# Shaping an antibody against a Lachnoanaerobaculum HIT domain protein

The target is a HIT domain-containing protein from Lachnoanaerobaculum: MKDNNCAYCVQGDLLDKFGYPVGQMESGYLYIFKEQTKMGRVILAYKDHVSEIVDISDEERNLFFADVNKIAKVVHKVFAPSKVNYGMYGDTGCHLHMHIVPKYEGGDEWGSTFTMNPDKKYLKDSDYEEMAKIFRRDLNIEK

The starting antibody Fv, numbered sequentially along each chain, is: VH: EVQLVESGGGLVKPGGSLRLSCAASGYVIDFYETHWVRQAPGKGLEWIGYIVEALGELHYNEKFKTRFTISVDKAKNSAYLQMNSLRAEDTAVYYCTRDIGGTHISAYWGQGTLVTVSS VL: DIQMTQSPSSLSASVGDRVTITCRASEDISYKLAWYQQKPGKVPKLLIYDASSLHTGVPSRFSGTGSGTDYTLTISSLQPEDVATYFCQQVYKLPLTFGQGTKLEIK

The predicted pose of the binder on its target:
């Protein structure tokens, strides 16, 4: 199912405001979150336009969380966070997605919830593609 | 395995220049703070500055800002410290370090490279 | 610039002794303090970050405490391999600054 007003369905300019495409996983599409105060923050968007985890089968939900785990292992390997936070927040967006957010003891927002849409730090354009290539290699996925 | 290896130290005359290298392996140098720290023989530690290449962040101790330049070569996964107008008091072992996630805490250290400034 | 003053400059102690090293900042650094160990002929090694958090692989006999301007590194039972110079560093405000070091020896 697709929605012409959903950034994850349409992509293009709507997605470009906040996400940099990495590639397709079994359960959905991986994006680098453009704001990188927490270096390595990414989003896994479910492949179909569904609102929440209750709207998919047990098998599809298990695949989605398996992909989240694979991504988190890459985040741990590459960015060496103290912990990874996971957030599925969608009050205003109707497309199931997971923020995967590396955090460091002594670092930004340790001990509290991560800010959903900070506006502080952005990579150079070429470094988004560098980070994307790392995820593609380690996840064995294509653009 | 995270490793940093400094090189390029040596003997140089006062007023001379030298470029130190910091080769990083086991991680992508662009996404971390790379710090330069020095230690004069038998003395304490002195912070020089750091760079986060992917963010375009570059900060210096004002003491060194006019003579020392920090940079990164992404293709070589390496950082550099360019030192100009060297003085006898710049004689030290120079270390590159990597931080923990933007915390400024030096969790990984290279072996250091000795710079001797003497006539 | 924030100045860091360590005490004592040097000390000797016996194996098994409790050892305390202090570090004072010229202004409040809000727990943004690291402790490093440098054994003779070796490079510095991170022991403690965020004033009290033990870095991975560091023996539990090392601990850190403190707040505001006053911080303490403690070795609960000194071991022969703890012979080193210890440095504190504030990571609160640029420029980052180290204490002058404390040289620890075994009697």
């Amino acid at each position: 199912m697709k929605d012409n007003n959903c950034a994850y369905c349409v992509q293009g300019d709507l997605l470009d405001k906040f996400g940099y495409p990495v590639g397709q996983m079994e359960s959905g599409y991986l994006y680098i979150f453009k704001e990188q105060t927490k270096m390595g923050r990414v989003i896994l968007a479910y492949k179909d336009h569904v609102s929440e985890i209750v709207d998919i089968s047990d098998e599809e939900r298990n695949l989605f969380f398996a992909d989240v785990n694979k991504i988190a292992k890459v985040v741990h390997k590459v960015f060496a966070p103290s912990k990874v936070n996971y957030g599925m927040y969608g009050d205003t967006g109707c497309h199931l997605h997971m923020h995967i957010v590396p955090k460091y003891e002594g670092g930004d927002e340790w001990g509290s919830t991560f800010t959903m849409n900070p506006d502080k730090k952005y990579l150079k354009d070429s470094d988004y593609e560098e980070m994307a290539k790392i995820f593609r290699r380690d996840l064995n996925i294509e653009k | 395995e995270v490793q940093l290896v400094e090189s390029g130290g040596g003997l140089v005359k006062p007023g001379g220049s030298l470029r130190l290298s910091c080769a990083a392996s086991g991680y992508v140098i662009d996404f971390y703070e790379t710090h330069w720290v020095r230690q004069a023989p038998g003395k304490g530690l002195e912070w020089i500055g750091y760079i986060v290449e992917a963010l375009g962040e570059l900060h210096y101790n004002e003491k060194f800002k006019t003579r020392f330049t920090i940079s990164v070569d992404k293709a070589k996964n390496s950082a550099y410290l360019q030192m100009n107008s060297l003085r006898a008091e710049d004689t030290a072992v120079y270390y590159c370090t990597r931080d923990i996630g933007g915390t400024h805490i030096s969790a990984y250290w290279g072996q250091g490279t000795l710079v001797t400034v003497s006539s | 610039d924030i100045q860091m003053t360590q005490s004592p400059s040097s000390l000797s102690a016996s194996v098994g002794d409790r050892v305390t090293i202090t570090c004072r900042a010229s202004e409040d650094i809000s727990y943004k303090l690291a402790w490093y160990q440098q054994k003779p002929g070796k490079v510095p090694k991170l022991l403690i970050y965020d004033a009290s958090s033990l870095h991975t692989g560091v023996p539990s006999r090392f601990s850190g405490t403190g707040s505001g301007t006053d911080y303490t590194l403690t070795i609960s039972s000194l071991q022969p391999e703890d012979v080193a110079t210890y440095f504190c560093q504030q990571v609160y405000k640029l420029p980052l600054t180290f204490g002058q070091g404390t040289k620890l020896e075994i009697k």

All structures and shifts in binding described here are computational predictions, unconfirmed by experiment.

## The heavy-chain loops

The first candidate combines heavy-chain Y32K and G56R and is predicted to weaken binding greatly. Lysine keeps the tyrosine's hydrogen bond to the backbone of target F79, but rests against target Y104 instead of F79. The arginine reaches target K124, while heavy-chain E53 loses its backbone hydrogen bond to that residue. A charge may sit poorly among these aromatic rings, though either change could be responsible. The starting design remains the parent, the best so far and the base for the next candidate.

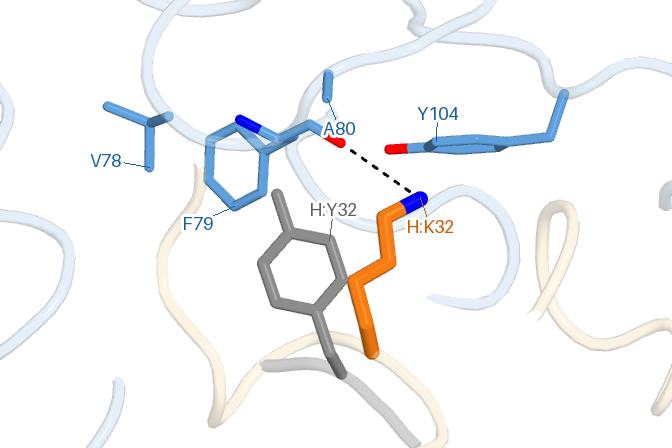
Heavy-chain Y32K beside target V78, F79, A80 and Y104, with the old side chain gray, the new one orange and the target's residues blue. Each close-up shows one of several predicted models, with close polar atoms joined by dashes; a bond that most other predictions lack is treated as absent in the text.

With heavy-chain G56V and E57L, the antibody is expected to be a much weaker binder. In the parent, G56 grazes target K124 and E57 forms a salt bridge with target K121. Leucine cannot make that bridge, and valine may strain the loop, but no reliable bound structure emerges to check either idea. Both changes are dropped.

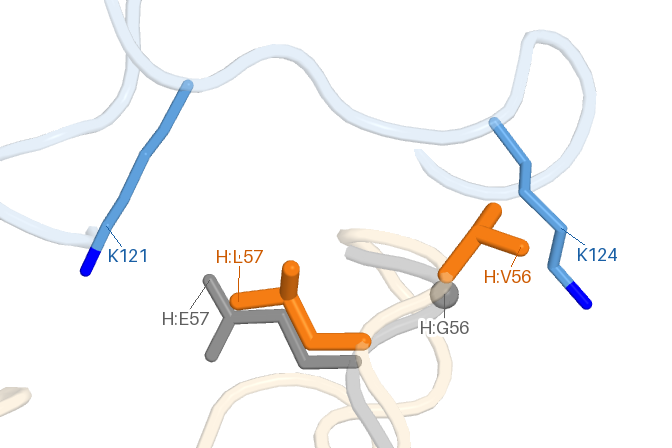
Heavy-chain E57L and G56V with target K121 and K124.

Heavy-chain F31L plus G101L is predicted to weaken binding sharply. The parent's F31 nestles against target M39, F79 and M131, while its G101 only brushes target Y104. This candidate also cannot be placed on the target with confidence, so contacts cannot explain the loss, and the parent stays.

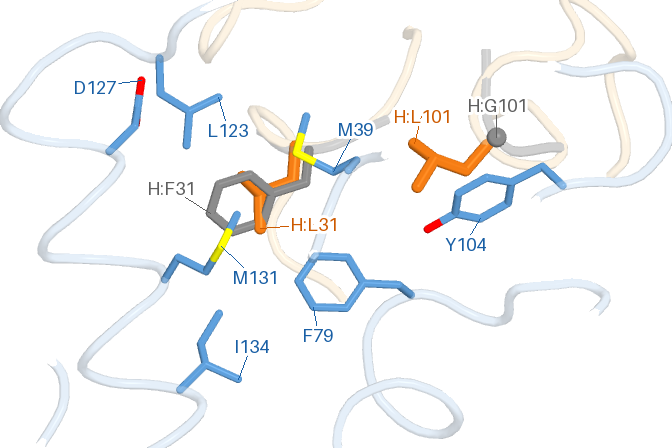
Heavy-chain F31L and G101L among target M39, F79, Y104, M131 and I134.

On its own, heavy-chain Y32F is predicted to strengthen binding. Removing the hydroxyl sacrifices the hydrogen bond to the backbone of target F79, but the ring now contacts target M39 and Y104 as well as F79. Heavy-chain R98 takes over bonding to that backbone, and heavy-chain V28 pairs backbone to backbone with target V78. Heavy-chain E57 loses its salt bridge, and heavy-chain T103 leaves target G106. This greasy patch seems to prefer a plain ring to a polar or charged tip. The candidate becomes the parent.

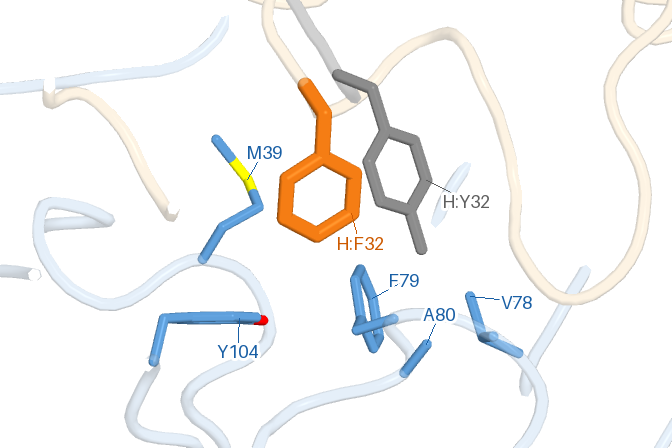
Heavy-chain Y32F with target M39, V78, F79, A80 and Y104.

## Around target K121, K124 and E105

Combining heavy-chain L55F and G101A with light-chain H55K is expected to give a stronger binder. Phenylalanine retains leucine's contacts with target M39, K121 and L123 and extends to Q36 and Y122. Alanine settles against target Y104, which glycine hardly reached. The light-chain lysine turns a glancing contact with target E105 into a salt bridge. Broader packing and charge pairing could both help, but their shares cannot be separated. All three changes carry forward.

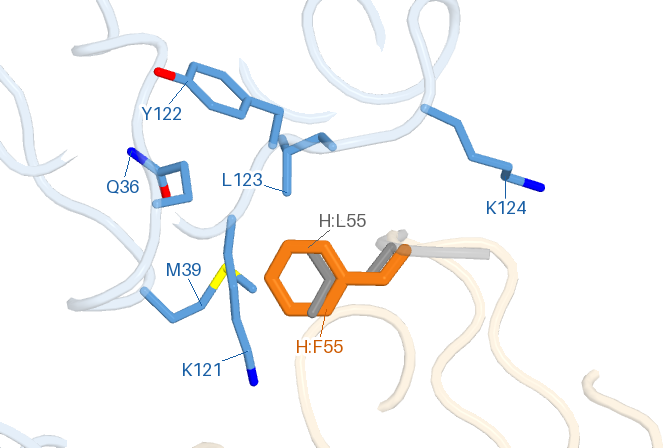
Heavy-chain L55F with target Q36, M39, K121, Y122 and L123.

Heavy-chain E53D is predicted to leave binding about the same. The shorter acid keeps both the salt bridge and the backbone hydrogen bond with target K124, and it still lies near the negative charge of target D127. The local chemistry hardly differs, and the parent keeps E53.

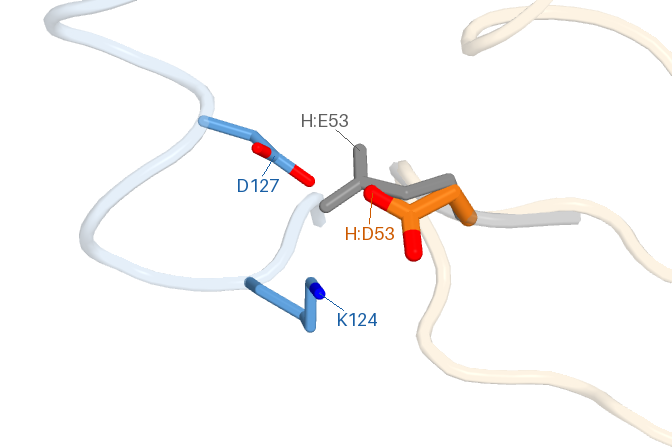
Heavy-chain E53D with target K124 and D127.

## CDR-H1 and CDR-H2 along the target helices

A candidate carrying heavy-chain G26K and Y27F is expected to bind about as well as the parent. Before and after, both positions merely skim the target around K77 and A80, probably too lightly for these changes to matter. Neither is kept.

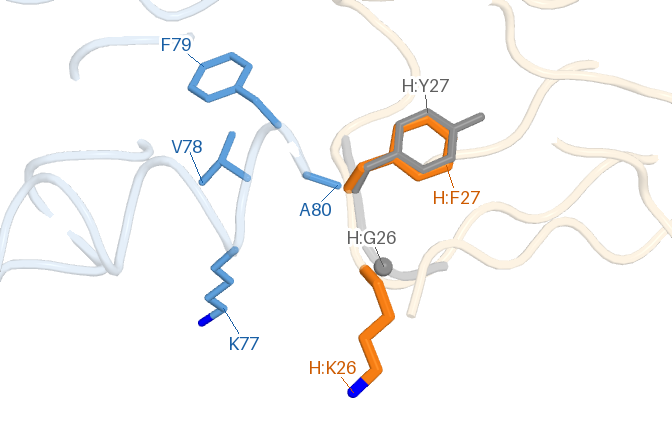
Heavy-chain Y27F and G26K near target K77, V78, F79 and A80.

The single change heavy-chain F31V is predicted to weaken binding greatly. In the parent, the ring spans target M39, F79, M131 and I134. Valine holds on to M39 and F79 but falls short of M131 and I134, which suggests that this site needs reach as well as hydrophobicity. The parent keeps F31.

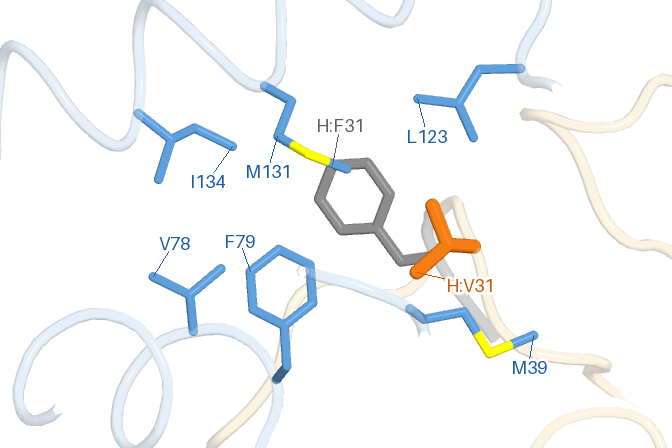
Heavy-chain F31V with target M39, F79, M131 and I134.

Heavy-chain A54Y and F55L, together with light-chain K55R, are expected to make a far weaker binder. Tyrosine lies against target D127 and E130, but the backbone pairing that alanine made with target K124 disappears. Leucine retains only faint contact with target Y122 and L123, and arginine fails to reproduce the salt bridge to target E105. Since leucine packed well here in the starting design, its bulky new neighbor may be displacing the loop. The parent is unchanged.

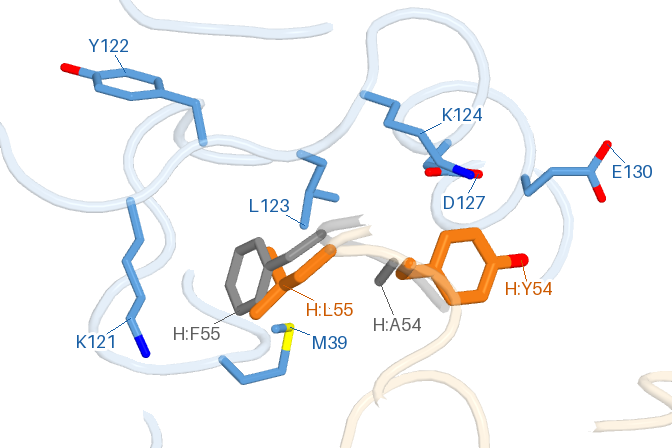
Heavy-chain F55L and A54Y with target M39, K121, Y122, L123, K124, D127 and E130.

Heavy-chain F31K is predicted to weaken binding severely. Lysine lies along target M39, L123 and M131 but gives up F79 and I134. It also brings a charge into a nonpolar site, a likely cost that a new salt bridge between heavy-chain K74 and target E130 does not appear to repay. The change is discarded.

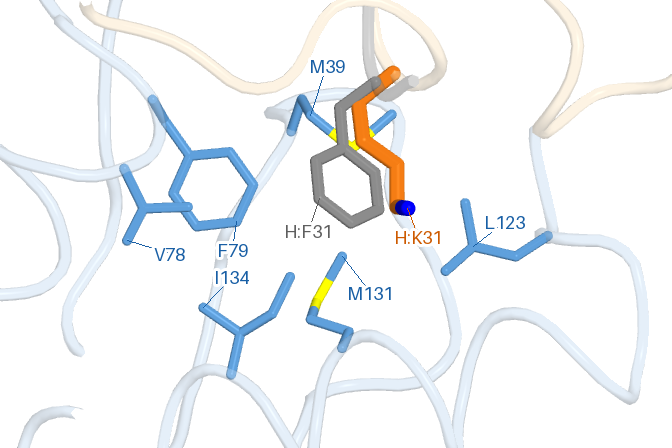
Heavy-chain F31K with target M39, F79, L123, M131 and I134.

## Around target M39 and D127

Pairing heavy-chain D30Q with A101Y is predicted to strengthen binding. The aspartate sat close to another acid, target D127, whereas neutral glutamine hydrogen-bonds to target D127 and E130. Heavy-chain K74 moves its salt bridge from D127 to E130. Alanine met only target Y104, but tyrosine also covers T37, K38, M39 and K121 and hydrogen-bonds to the backbone of target Q36. Relief of repulsion and a wider contact surface are both plausible contributors, and the pair enters the parent together.

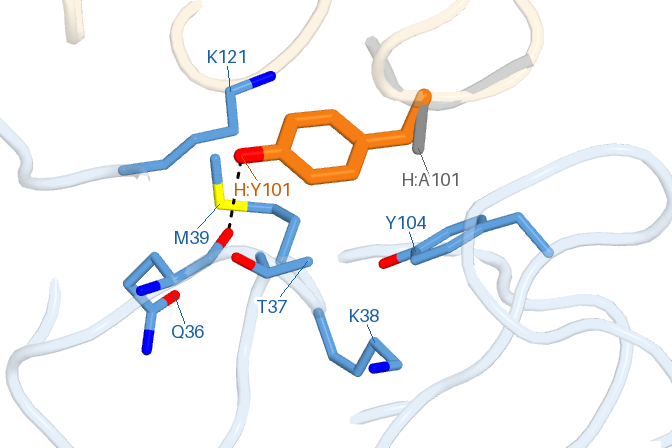
Heavy-chain A101Y with target Q36, T37, K38, M39, Y104 and K121.

The candidate with heavy-chain F31W and G56N is expected to be a weaker binder. Tryptophan keeps phenylalanine's hydrophobic partners and adds a hydrogen bond to target D127, while asparagine leans on target K124. However, heavy-chain V28 loses its backbone bond to target V78 and its packing against V78 and I134. The larger ring may push CDR-H1 out of place, although G56N could share the blame. Neither is adopted.

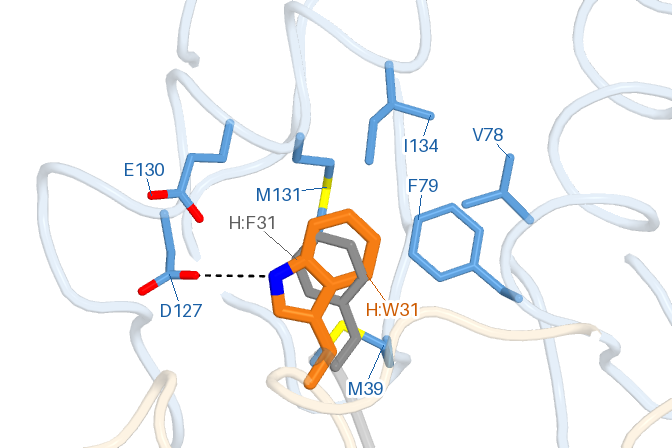
Heavy-chain F31W with target M39, V78, F79, D127, M131 and I134.

Together, heavy-chain G26P, A54Q and F55Y are predicted to weaken binding greatly. Proline stays at the fringe, near target K77. Glutamine touches target L123 and D127 but loses the backbone pairing with K124, and tyrosine gives up target M39 and Y122. Both larger replacements for heavy-chain A54 thus coincide with loss of the same backbone bond, hinting that it needs a small residue, though neither is tested alone. The parent stands.

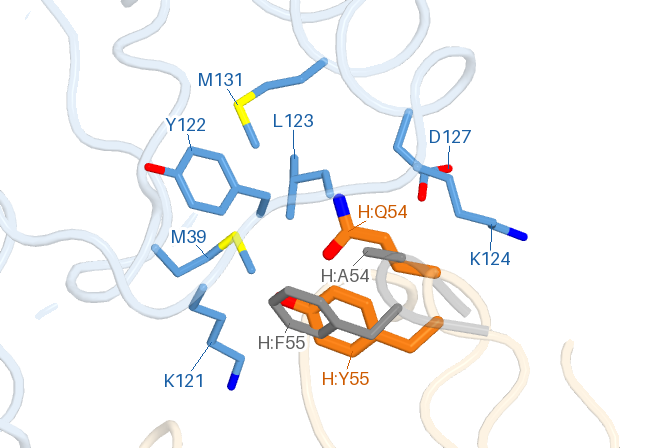
Heavy-chain F55Y and A54Q with target M39, K121, Y122, L123, K124 and D127.

## CDR-H3 and the light chain

Heavy-chain Y101W with light-chain Y49Q and T56K is expected to yield a weaker binder. Tryptophan hydrogen-bonds to the backbone of target T37 instead of Q36, and no longer packs against T37 or K38. Glutamine bonds to the backbone of target G106 but lets go of E105. The new lysine lacks threonine's hydrogen bonds to target E105, and the salt bridge from light-chain K55 vanishes too. The looser hold on that glutamate may matter as much as the ring swap. All three changes are set aside.

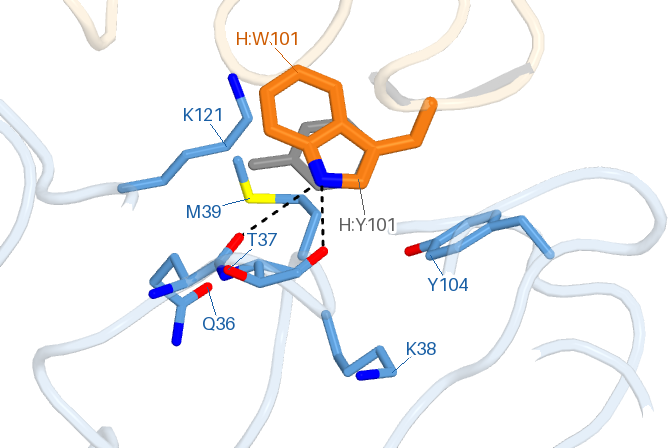
Heavy-chain Y101W with target Q36, T37, K38, M39, Y104 and K121.

Introducing heavy-chain Y101T and Y108P alongside light-chain Y49K is predicted to weaken binding. Threonine reduces the tyrosine's broad footprint to a slight touch on target K121, and proline loses a marginal contact with target A80. Light-chain K49 forms a salt bridge with target E105, but light-chain K55 loses its own. Trading one bridge for another probably does little to offset the missing ring, and the parent is retained.

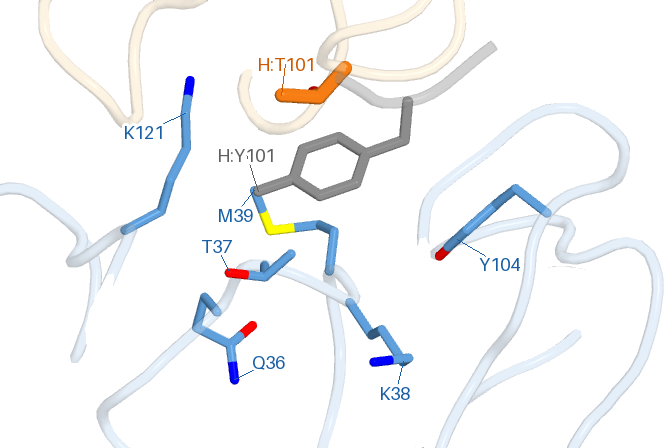
Heavy-chain Y101T with target Q36, T37, K38, M39, Y104 and K121.

Light-chain L54F is predicted to make little difference to binding. Either residue only grazes target E105, so the added ring has no evident role, and the leucine stays.

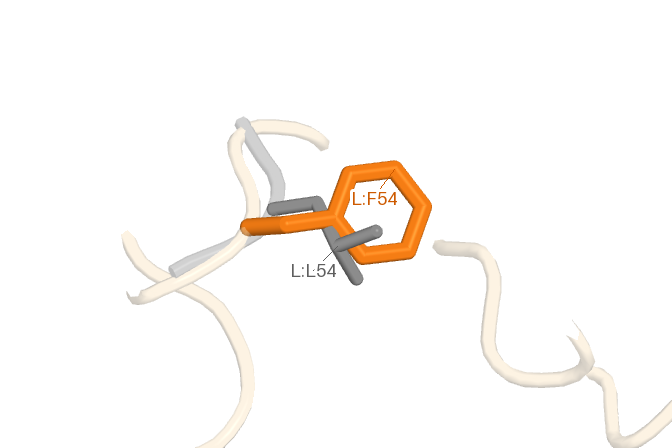
Light-chain L54F, with no target residue near enough to be drawn.

## The whole interface

The best design carries heavy-chain D30Q, Y32F, L55F and G101Y (by way of alanine), plus light-chain H55K. It is expected to be a much stronger binder than the start, and its interface is modelled with confidence.

Its sequence is: VH: EVQLVESGGGLVKPGGSLRLSCAASGYVIQFFETHWVRQAPGKGLEWIGYIVEAFGELHYNEKFKTRFTISVDKAKNSAYLQMNSLRAEDTAVYYCTRDIYGTHISAYWGQGTLVTVSS VL: DIQMTQSPSSLSASVGDRVTITCRASEDISYKLAWYQQKPGKVPKLLIYDASSLKTGVPSRFSGTGSGTDYTLTISSLQPEDVATYFCQQVYKLPLTFGQGTKLEIK

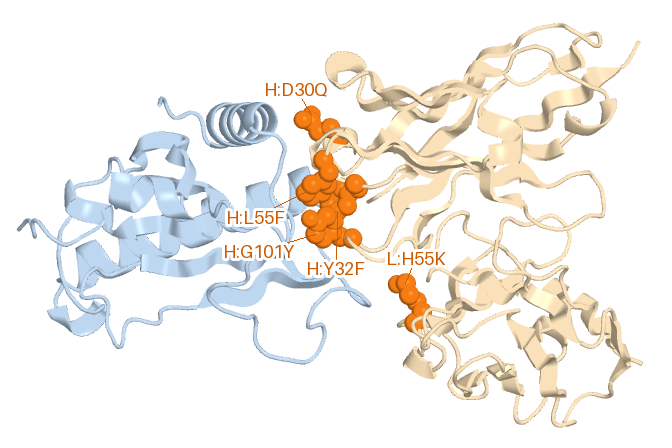
The final complex, with the target pale blue, the antibody pale orange and side chains that differ from the start as orange spheres.

The predictions favor aromatic rings gathered around target M39. Heavy-chain F31 spans the hydrophobic site from target F79 to M131 and I134, and heavy-chain F32 lies between target F79 and Y104. Single changes support phenylalanine at both positions. Heavy-chain F55 covers target K121 to L123, and heavy-chain Y101 reaches the target loop from Q36 to M39, though their support comes from combined changes.

Around this core, the favored design has a neutral hydrogen-bonding residue at heavy-chain 30 facing target D127 and E130, either acid at heavy-chain 53 for target K124, and light-chain Y49, K55 and T56 holding target E105. It also preserves the backbone bonds from heavy-chain V28 to target V78 and from heavy-chain A54 to target K124.

The predictions argue against small or charged residues at heavy-chain 31. More tentatively, they discourage a charge at heavy-chain 32, added bulk at heavy-chain 54 or 56, and tryptophan in place of rings that already fit. The changes that stay at the rim, heavy-chain G26K and Y27F and light-chain L54F, offer no predicted gain.